# Minibinder mutations against an LpdD-like protein

The target is an LpdD-like chaperone-like domain-containing protein from Bacillota.

Target sequence: MDERIKLTQGTGKTALNYEITPVGKDILILLTGGDAHIGCTAIGDDGRLSSYTPQSHKDDALAIPLAKKVSQNLHCVCTVVAGFHLDDITREEIAEVVANAEQGMTQVLEAIEKN

The starting design is a helical minibinder of 65 residues: SPEDRAFLDAFHEFFDYSVEQAERGQDDVAEVAESFDWAKFGQGSPEFAEELKREITALVKRLFQ

Co-folded model of the target and the binder:
């Protein structure tokens, strides 16, 4: 049986995809969108943060607030691997991604809590 | 446009700065914004620098709430 939760927040090129895997009481999340890849890795430990972003800094740093928020709300370790990128992202698209990420973090927490 | 590029650059640099501060225990984004050099991205316009500060701080706050 597959314990993973998969959800998408938003539509089109700014949509964010979450794949949530419980590991005991801790949480592993893959966050992707746009040109998906492996970029930032963030570890939240009850709100404490540690992160690694490859040489170029991209929009995939979205892993960081998600790892913090999930770990803090659930009092666990949460590791997020994120790969999000849009070439020539506009100011309006940044705002859409932020809105999708904000709503996505809420949806991730709700999905985990329903289990 | 040059303004869109400035916005993107400021967003990335402020987000990185905010993460660095959060890793050190300072996670009040509004407070972090007061110590960031917005004039660097204002293209000589204090009005544009203030616009960047206001809009980007609001976006980053939503992520860290």
């Amino acid at each position: 049986m597959d314990e993973r939760i998969k959800l998408t927040q938003g539509t089109g090129k700014t949509a964010l995809n979450y794949e949530i895997t419980p590991v005991g009481k801790d949480i592993l999340i893959l966050l992707t969108g746009g040109d998906a890849h492996i970029g930032c890795t963030a570890i939240g430990d009850d709100g404490r943060l540690s992160s690694y972003t490859p040489q170029s800094h991209k929009d995939d740093a979205l892993a960081i607030p998600l790892a913090k928020k999930v770990s803090q709300n659930l009092h666990c370790v949460c590791t997020v691997v994120a790969g999000f990128h849009l070439d020539d992202i506009t100011r309006e698209e940044i705002a859409e991604v932020v809105a999708n990420a904000e709503q996505g973090m809420t949806q991730v927490l709700e999905a985990i809590e329903k289990n | 446009s040059p303004e869109d590029r400035a916005f993107l650059d400021a967003f990335h640099e402020f987000f990185d700065y905010s993460v660095e501060q959060a890793e050190r225990g300072q996670d009040d984004v509004a407070e972090v914004a007061e110590s960031f050099d917005w004039a660097k991205f204002g293209q000589g316009s204090p009005e544009f620098a203030e616009e960047l500060k206001r809009e980007i701080t609001a976006l980053v706050k939503r992520l860290f709430q």

The site on the target includes two helical stretches, Asp60 to Pro65 and Glu92 to Met105, along with loop residues Lys58 and Asp88 to Arg91. Every structure here is computed, and every effect rests on a model's assessment of the interface, with nothing measured. Each round mutates the parent, meaning the best binder so far.

## Round 1: Asp27→Gln/Leu59→Arg/Leu63→Gln

Binder Asp27 forms a salt bridge with target Lys68. In helix 4, Leu59 touches target Ala95 and Val98, and Leu63 touches target Leu62, Pro65 and Val98. What happens with glutamine, arginine and glutamine in their places?

Result: Predicted affinity falls sharply, and the parent stays. The model cannot place the variant reliably, plausibly because polar side chains suit this hydrophobic patch poorly, though the lost salt bridge may contribute.

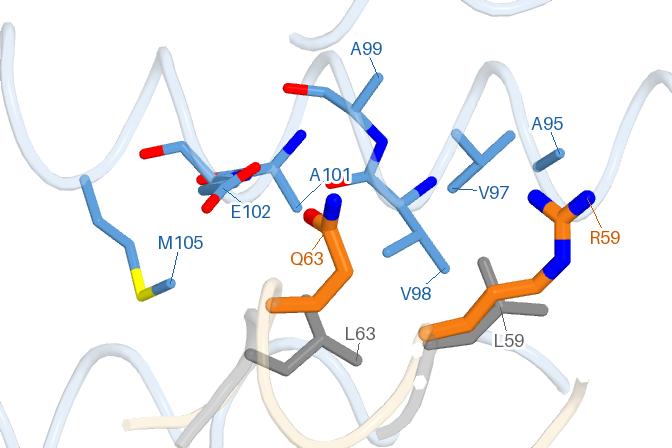
Leu63→Gln/Leu59→Arg is laid onto the parent's pose, with old side chains gray, new ones orange and target residues, including Ala95, Val98 and Met105, blue. These views use one predicted model apiece and draw its polar contacts as dashes; the description keeps to bonds found in a majority of the models.

## Round 2: Leu8→Glu

Leu8, in binder helix 1, rests against target Ile89. How does a glutamate fare there?

Result: The modelled interface improves, making this the parent. Glu8 touches target Ile89 and Ile94, despite lying near the like-charged target Asp59. Binder Asp4 gains contact with target Thr90 and a hydrogen bond to the backbone of target Arg91. This closer hold on the loop may outweigh the polar links lost to target Ser51 and Lys68.

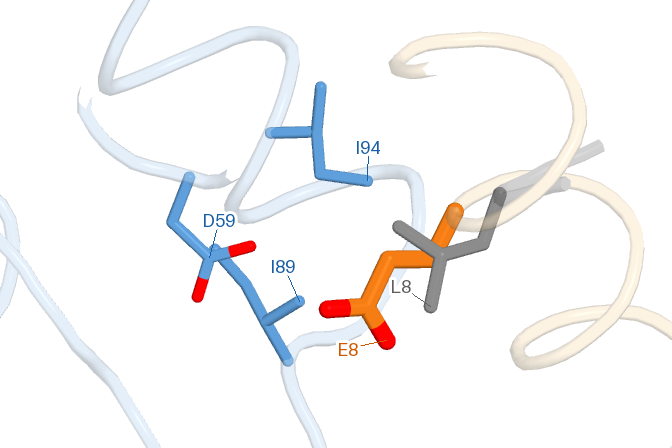
Leu8→Glu is shown with target Asp59, Ile89 and Ile94.

## Round 3: Phe7→Gln/Asp16→Glu/Leu63→Tyr

Binder Phe7 lies against target Arg91 and Ile94, Asp16 grazes target Lys58, and Leu63 meets target Leu62, Pro65 and Val98. What if they become glutamine, glutamate and tyrosine?

Result: Predicted binding is far weaker, so the parent is kept. No dependable pose emerges. Losing the ring at 7 or crowding position 63 could be responsible.

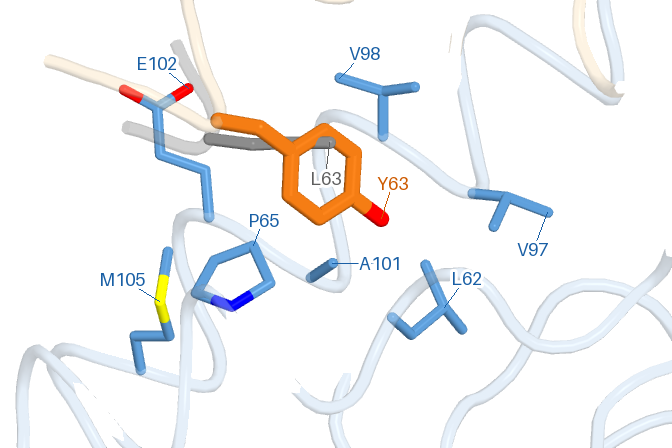
Leu63→Tyr appears among target Leu62, Pro65, Val98 and Met105.

## Round 4: Glu8→Leu/His12→Glu/Asp16→Tyr

Along binder helix 1, Glu8 touches target Ile89 and Ile94, His12 hydrogen-bonds to target Asp59, and Asp16 brushes target Lys58. How do leucine, glutamate and tyrosine compare?

Result: The modelled interface deteriorates, and the variant is dropped. Leu8 keeps both isoleucine contacts, and Tyr16 reaches target Thr53, Lys58 and Ala61. Glu12 bonds to the backbone of target Asp59 but brings two acids together. That repulsion and the reversal of round 2 may outweigh the added contacts.

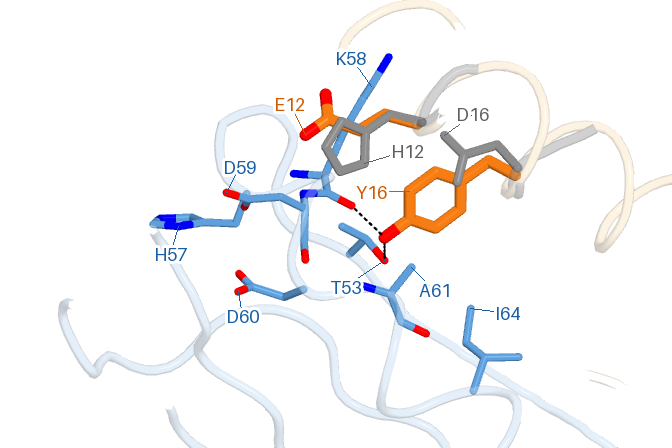
Asp16→Tyr/His12→Glu is drawn with target Thr53, Lys58, Asp59 and Ala61.

## Round 5: His12→Phe/Val19→Leu/Ala39→Glu

Binder His12 bonds to target Asp59, Val19 touches target Ile64, and Ala39 in helix 3 has no lasting contact. What do phenylalanine, leucine and glutamate do here?

Result: Predicted affinity rises, and all three mutations carry forward. Phe12 lies against target Lys58 and Ala61, Leu19 still meets target Ile64, and Glu39 stays off the interface. Binder Glu8 trades its closeness to target Asp59 for a salt bridge with target Lys58. Better nonpolar packing and charge pairing probably help, though no single mutation can be credited.

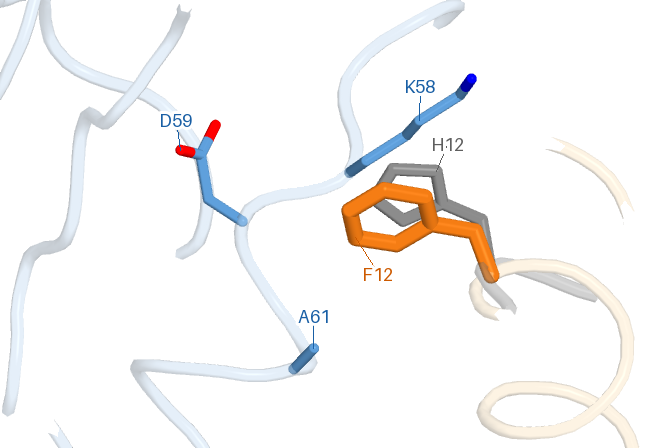
His12→Phe sits beside target Lys58, Asp59 and Ala61.

## Round 6: Phe7→Gln/Phe48→Asp/Arg62→Gln

Binder Phe7 covers target Arg91 and Ile94, and Phe48 skims that same arginine. Binder Arg62 touches target Ala99 and forms a salt bridge with target Glu102. What follows from glutamines at 7 and 62 and aspartate at 48?

Result: The parent stands, as predicted binding is much weaker. Gln7 misses target Ile94, and Gln62 offers target Glu102 a hydrogen bond in place of the salt bridge. Both losses may matter.

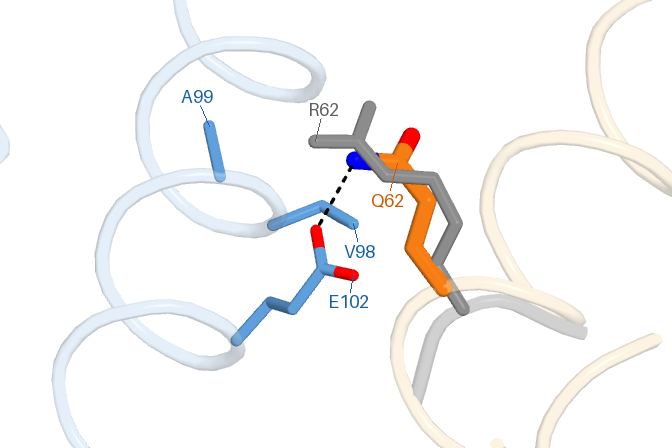
Arg62→Gln is shown with target Val98, Ala99 and Glu102.

## Round 7: Leu19→Tyr

Binder Leu19 leans on target Ile64. Does a larger, aromatic tyrosine change anything?

Result: Predicted affinity holds about level, and leucine stays. Tyr19 reaches target Leu49 as well as Ile64, suggesting room for a ring but little reward for it.

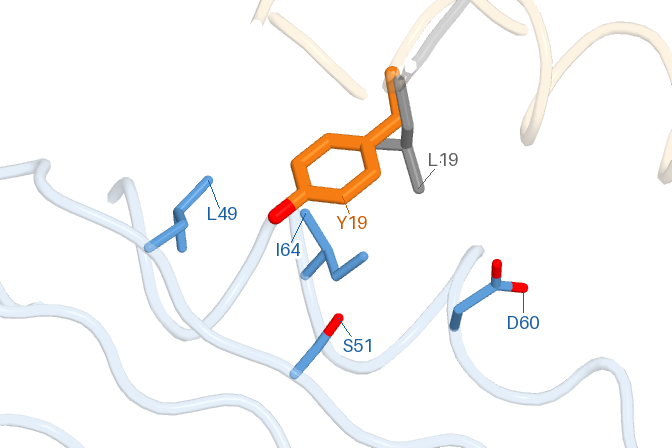
Leu19→Tyr appears with target Leu49, Ser51, Asp60 and Ile64.

## Round 8: Phe7→Leu/Phe11→Val/Phe15→Asn

On one face of binder helix 1, Phe7 meets target Arg91 and Ile94, Phe11 meets target Ile94 and Val98, and Phe15 meets target Asp60, Ala61 and Pro65. What if leucine, valine and asparagine replace the rings?

Result: The modelled interface deteriorates badly, and the parent remains. The variant finds no convincing placement. Smaller side chains probably cannot fill the surface spanning the target's two helices, though each ring's share is unknown.

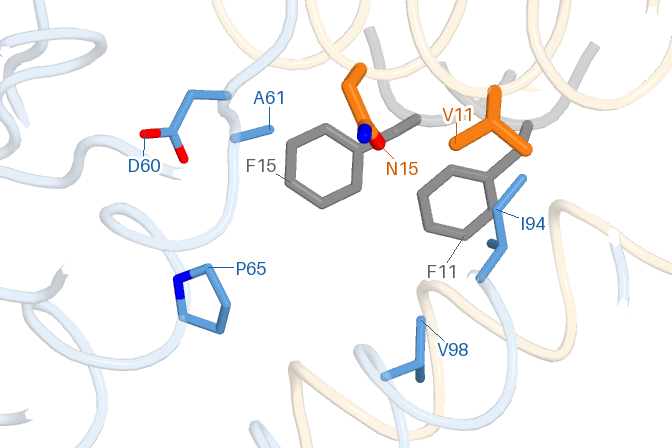
Phe15→Asn/Phe11→Val is drawn with target Asp60, Ala61, Pro65, Ile94 and Val98.

## Round 9: Glu3→Gln

Glu3, early in binder helix 1, has no regular partner on the target. What does neutral glutamine do?

Result: Predicted binding is essentially unchanged, as is the parent. Gln3 only grazes target Arg91, so charge here seems to matter little.

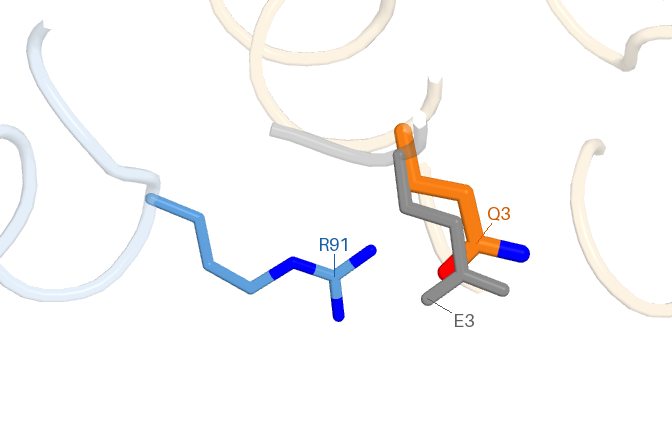
Glu3→Gln is shown near target Arg91.

## Round 10: Arg54→Glu

Arg54, in binder helix 4, makes no persistent target contact. What comes of reversing its charge?

Result: The modelled interface is about as good as before, and arginine is retained. Glu54 also stays clear of the target, which likely explains the indifference.

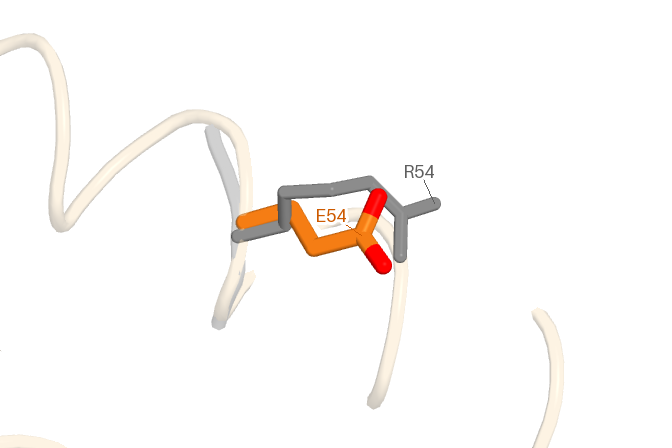
Arg54→Glu has no target residue near enough to draw.

## Round 11: Asp4→Met/Glu55→Asp/Arg62→Glu

Binder Asp4 touches target Thr90 and bonds to the backbone of target Arg91, a residue binder Glu55 just brushes. Binder Arg62 pairs with target Glu102. How do methionine at 4, aspartate at 55 and glutamate at 62 fare?

Result: Predicted affinity falls steeply, and none is kept. Met4 touches target Asp88 and Thr90 without the hydrogen bond, while Asp55 forms a salt bridge with target Arg91. Glu62 sits near target Glu102, a likely repulsion, but this round cannot apportion the loss.

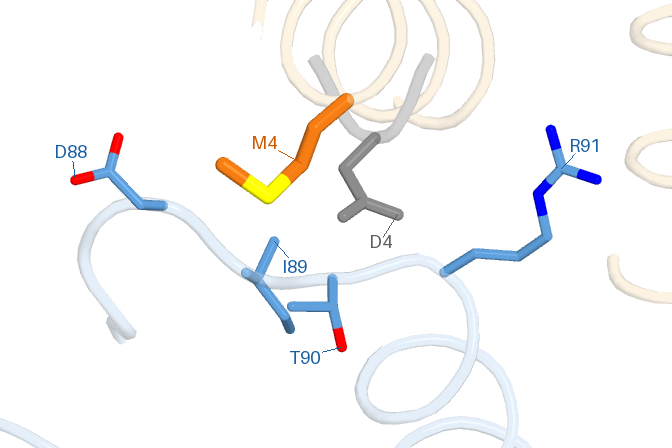
Asp4→Met appears with target Asp88, Ile89, Thr90 and Arg91.

## Round 12: Glu55→Asp

Binder Glu55 makes only glancing contact with target Arg91 in this parent. What happens when shortening it by one carbon is the sole mutation?

Result: Predicted binding is far weaker, so glutamate stays. Asp55 still grazes target Arg91, and contacts shift elsewhere, with binder Phe12 leaving target Ala61 for Asp59. These shifts do not explain so large a loss, but this mutation alone could account for round 11.

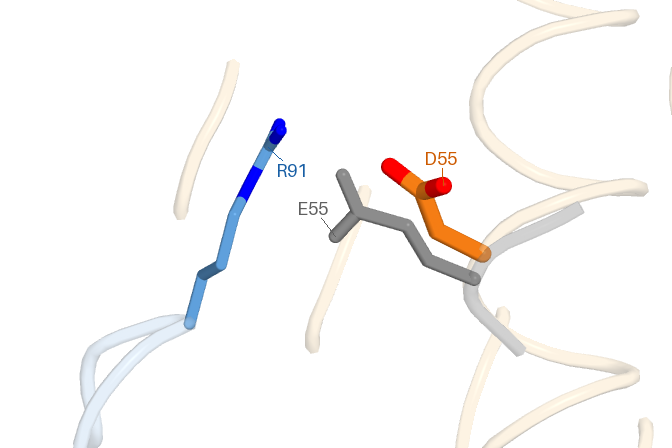
Glu55→Asp is drawn beside target Arg91.

## Round 13: Asp4→Glu/Glu55→Pro/Arg62→Val

Binder Asp4 holds target Thr90 and Arg91, Glu55 skims target Arg91, and Arg62 pairs with target Glu102. What about glutamate, proline and valine?

Result: The modelled interface deteriorates, leaving the parent in place. Glu4 preserves the loop contacts, Pro55 has no steady partner, and Val62 touches target Val98 and Glu102 without a charge pair. Binder Glu51 loses its salt bridge to target Arg91, perhaps because proline disturbs helix 4.

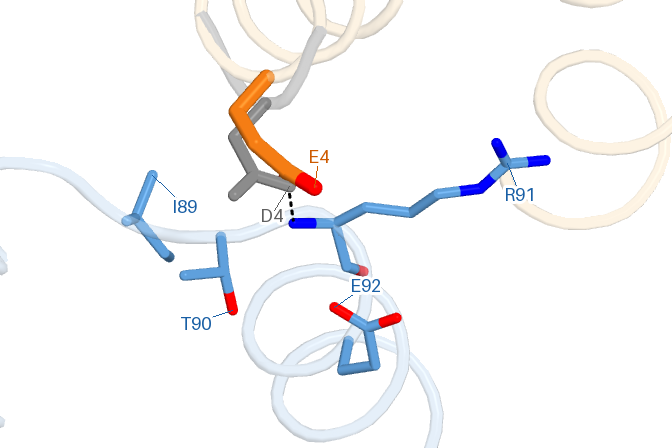
Asp4→Glu is shown with target Ile89, Thr90, Arg91 and Glu92.

## Round 14: Phe12→His/Arg62→Lys/Phe64→Leu

Binder Phe12 touches target Lys58 and Ala61, Arg62 engages target Ala99 and Glu102, and Phe64 rests on target Pro65. How do histidine, lysine and leucine compare?

Result: Predicted binding is stronger, and this variant becomes the parent. His12 touches target Lys58, Lys62 lies against target Val98 and Glu102 without a salt bridge, and Leu64 scarcely reaches target Pro65. These lighter contacts do not explain the gain. It may come from binder Arg5, which now touches target Asp88 and bonds to the backbone of target Ile89.

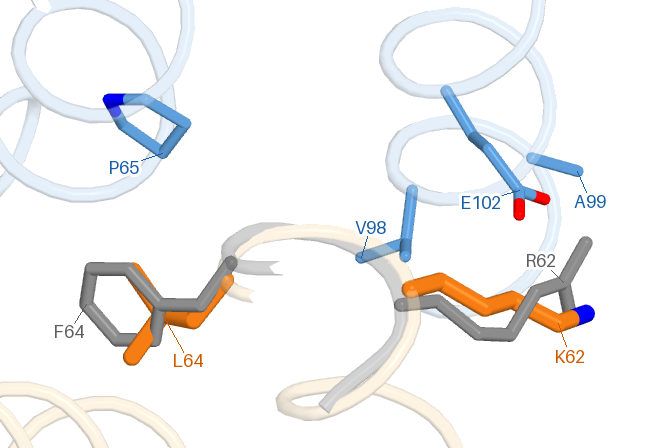
Arg62→Lys/Phe64→Leu appears with target Pro65, Val98, Ala99 and Glu102.

## Round 15: Phe7→Asp

Binder Phe7 lies across target Arg91 and Ile94. What does an acid do beside that arginine?

Result: Predicted affinity falls, and phenylalanine is kept. Asp7 forms a salt bridge with target Arg91 but loses target Ile94, while binder Asp4 and Arg5 lose their bonds to the loop backbone. The charge pair apparently cannot replace the ring's hydrophobic packing.

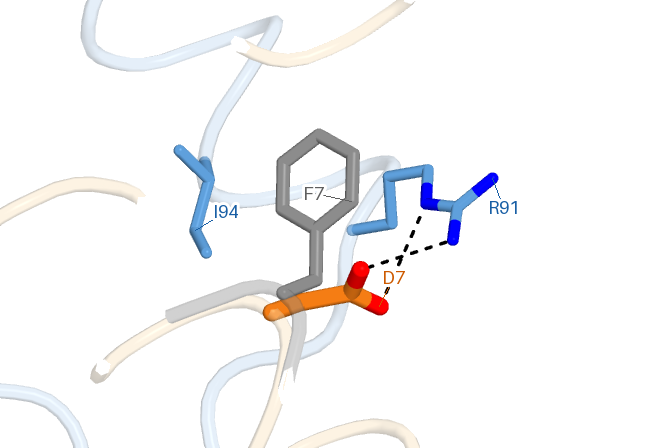
Phe7→Asp is drawn with target Arg91 and Ile94.

## Round 16: Lys62→Tyr

Binder Lys62 runs alongside target Val98 and Glu102. How does tyrosine suit this spot?

Result: The modelled interface deteriorates greatly, so lysine stays. Tyr62 keeps both contacts and adds target Ala99, but binder Leu63 leaves target Pro65 and binder Arg5 leaves the loop. The bulky ring may shift the binder, and the lost positive charge near target Glu102 may also count.

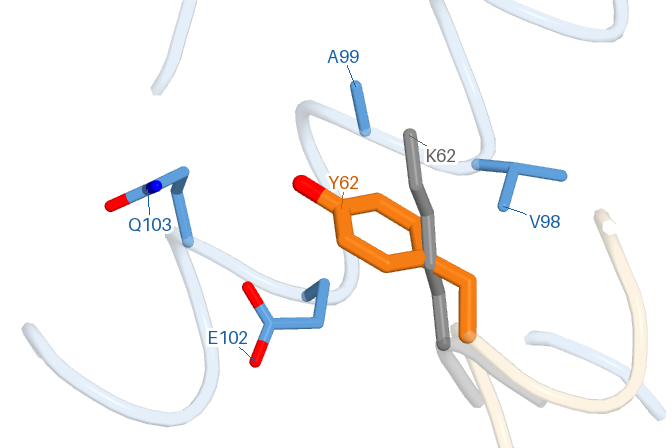
Lys62→Tyr is shown with target Val98, Ala99, Glu102 and Gln103.

## Round 17: Phe48→Gln/Glu55→Asp/Leu63→Ile

Binder Phe48 grazes target Arg91, with which binder Glu55 now forms a salt bridge, and Leu63 touches target Pro65 and Val98. What do glutamine, aspartate and isoleucine bring?

Result: Predicted binding is weaker, and the parent is retained. Gln48 and Asp55 lack steady contacts, and binder Glu51 also loses its bridge to target Arg91. Ile63 keeps target Pro65 but trades Val98 for Ala61 and Met105. Given round 12, the shorter acid is a likely contributor.

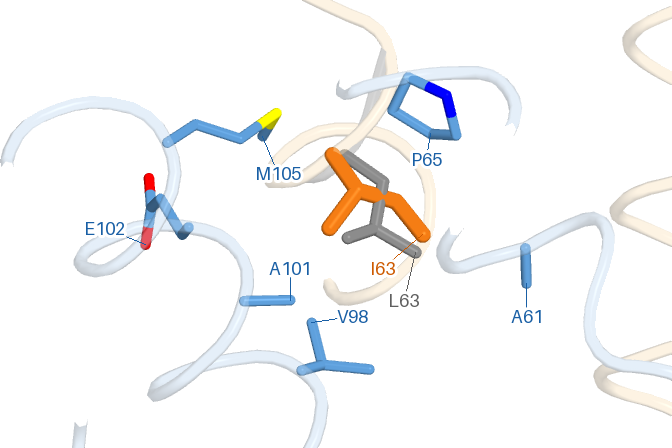
Leu63→Ile appears among target Ala61, Pro65, Val98 and Met105.

## Which design ranks highest?

The round 14 variant leads the series, with far stronger predicted binding than the start. It differs from the start by Leu8→Glu/Val19→Leu/Ala39→Glu/Arg62→Lys/Phe64→Leu, position 12 having returned to histidine.

Its sequence: SPEDRAFEDAFHEFFDYSLEQAERGQDDVAEVAESFDWEKFGQGSPEFAEELKREITALVKKLLQ

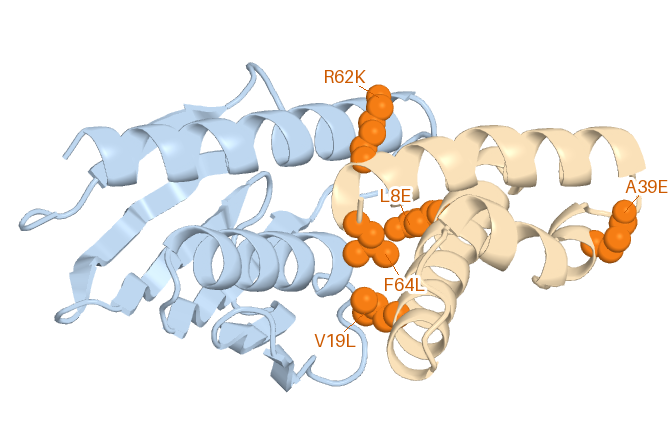
The whole final complex shows the target in pale blue and the binder in pale orange, with side chains that differ from the start as orange spheres.

## What does this target want from a binder?

The predictions favor a hydrophobic face laid over target Ala61, Pro65, Ile94, Ala95 and Val98. The binder supplies it with phenylalanines at 7, 11 and 15 and leucines at 59 and 63, although only position 7 is tested alone. At binder position 19, leucine and tyrosine serve about equally against target Ile64.

Around that face, the predictions favor glutamate over leucine at binder position 8, and hydrogen bonds from binder Asp4 and Arg5 to the target's loop backbone. They also favor glutamates at 51 and 55 facing target Arg91, and a flexible, positive side chain at 62 near target Glu102. Binder positions 3 and 54 tolerate the charge changes tried.

The changes to avoid, by these predictions, are shrinking the hydrophobic face or making it polar, shortening binder Glu55 to aspartate, and putting tyrosine, or probably an acid, at 62. An added salt bridge or contact is not expected to strengthen binding if it costs the packing already in place.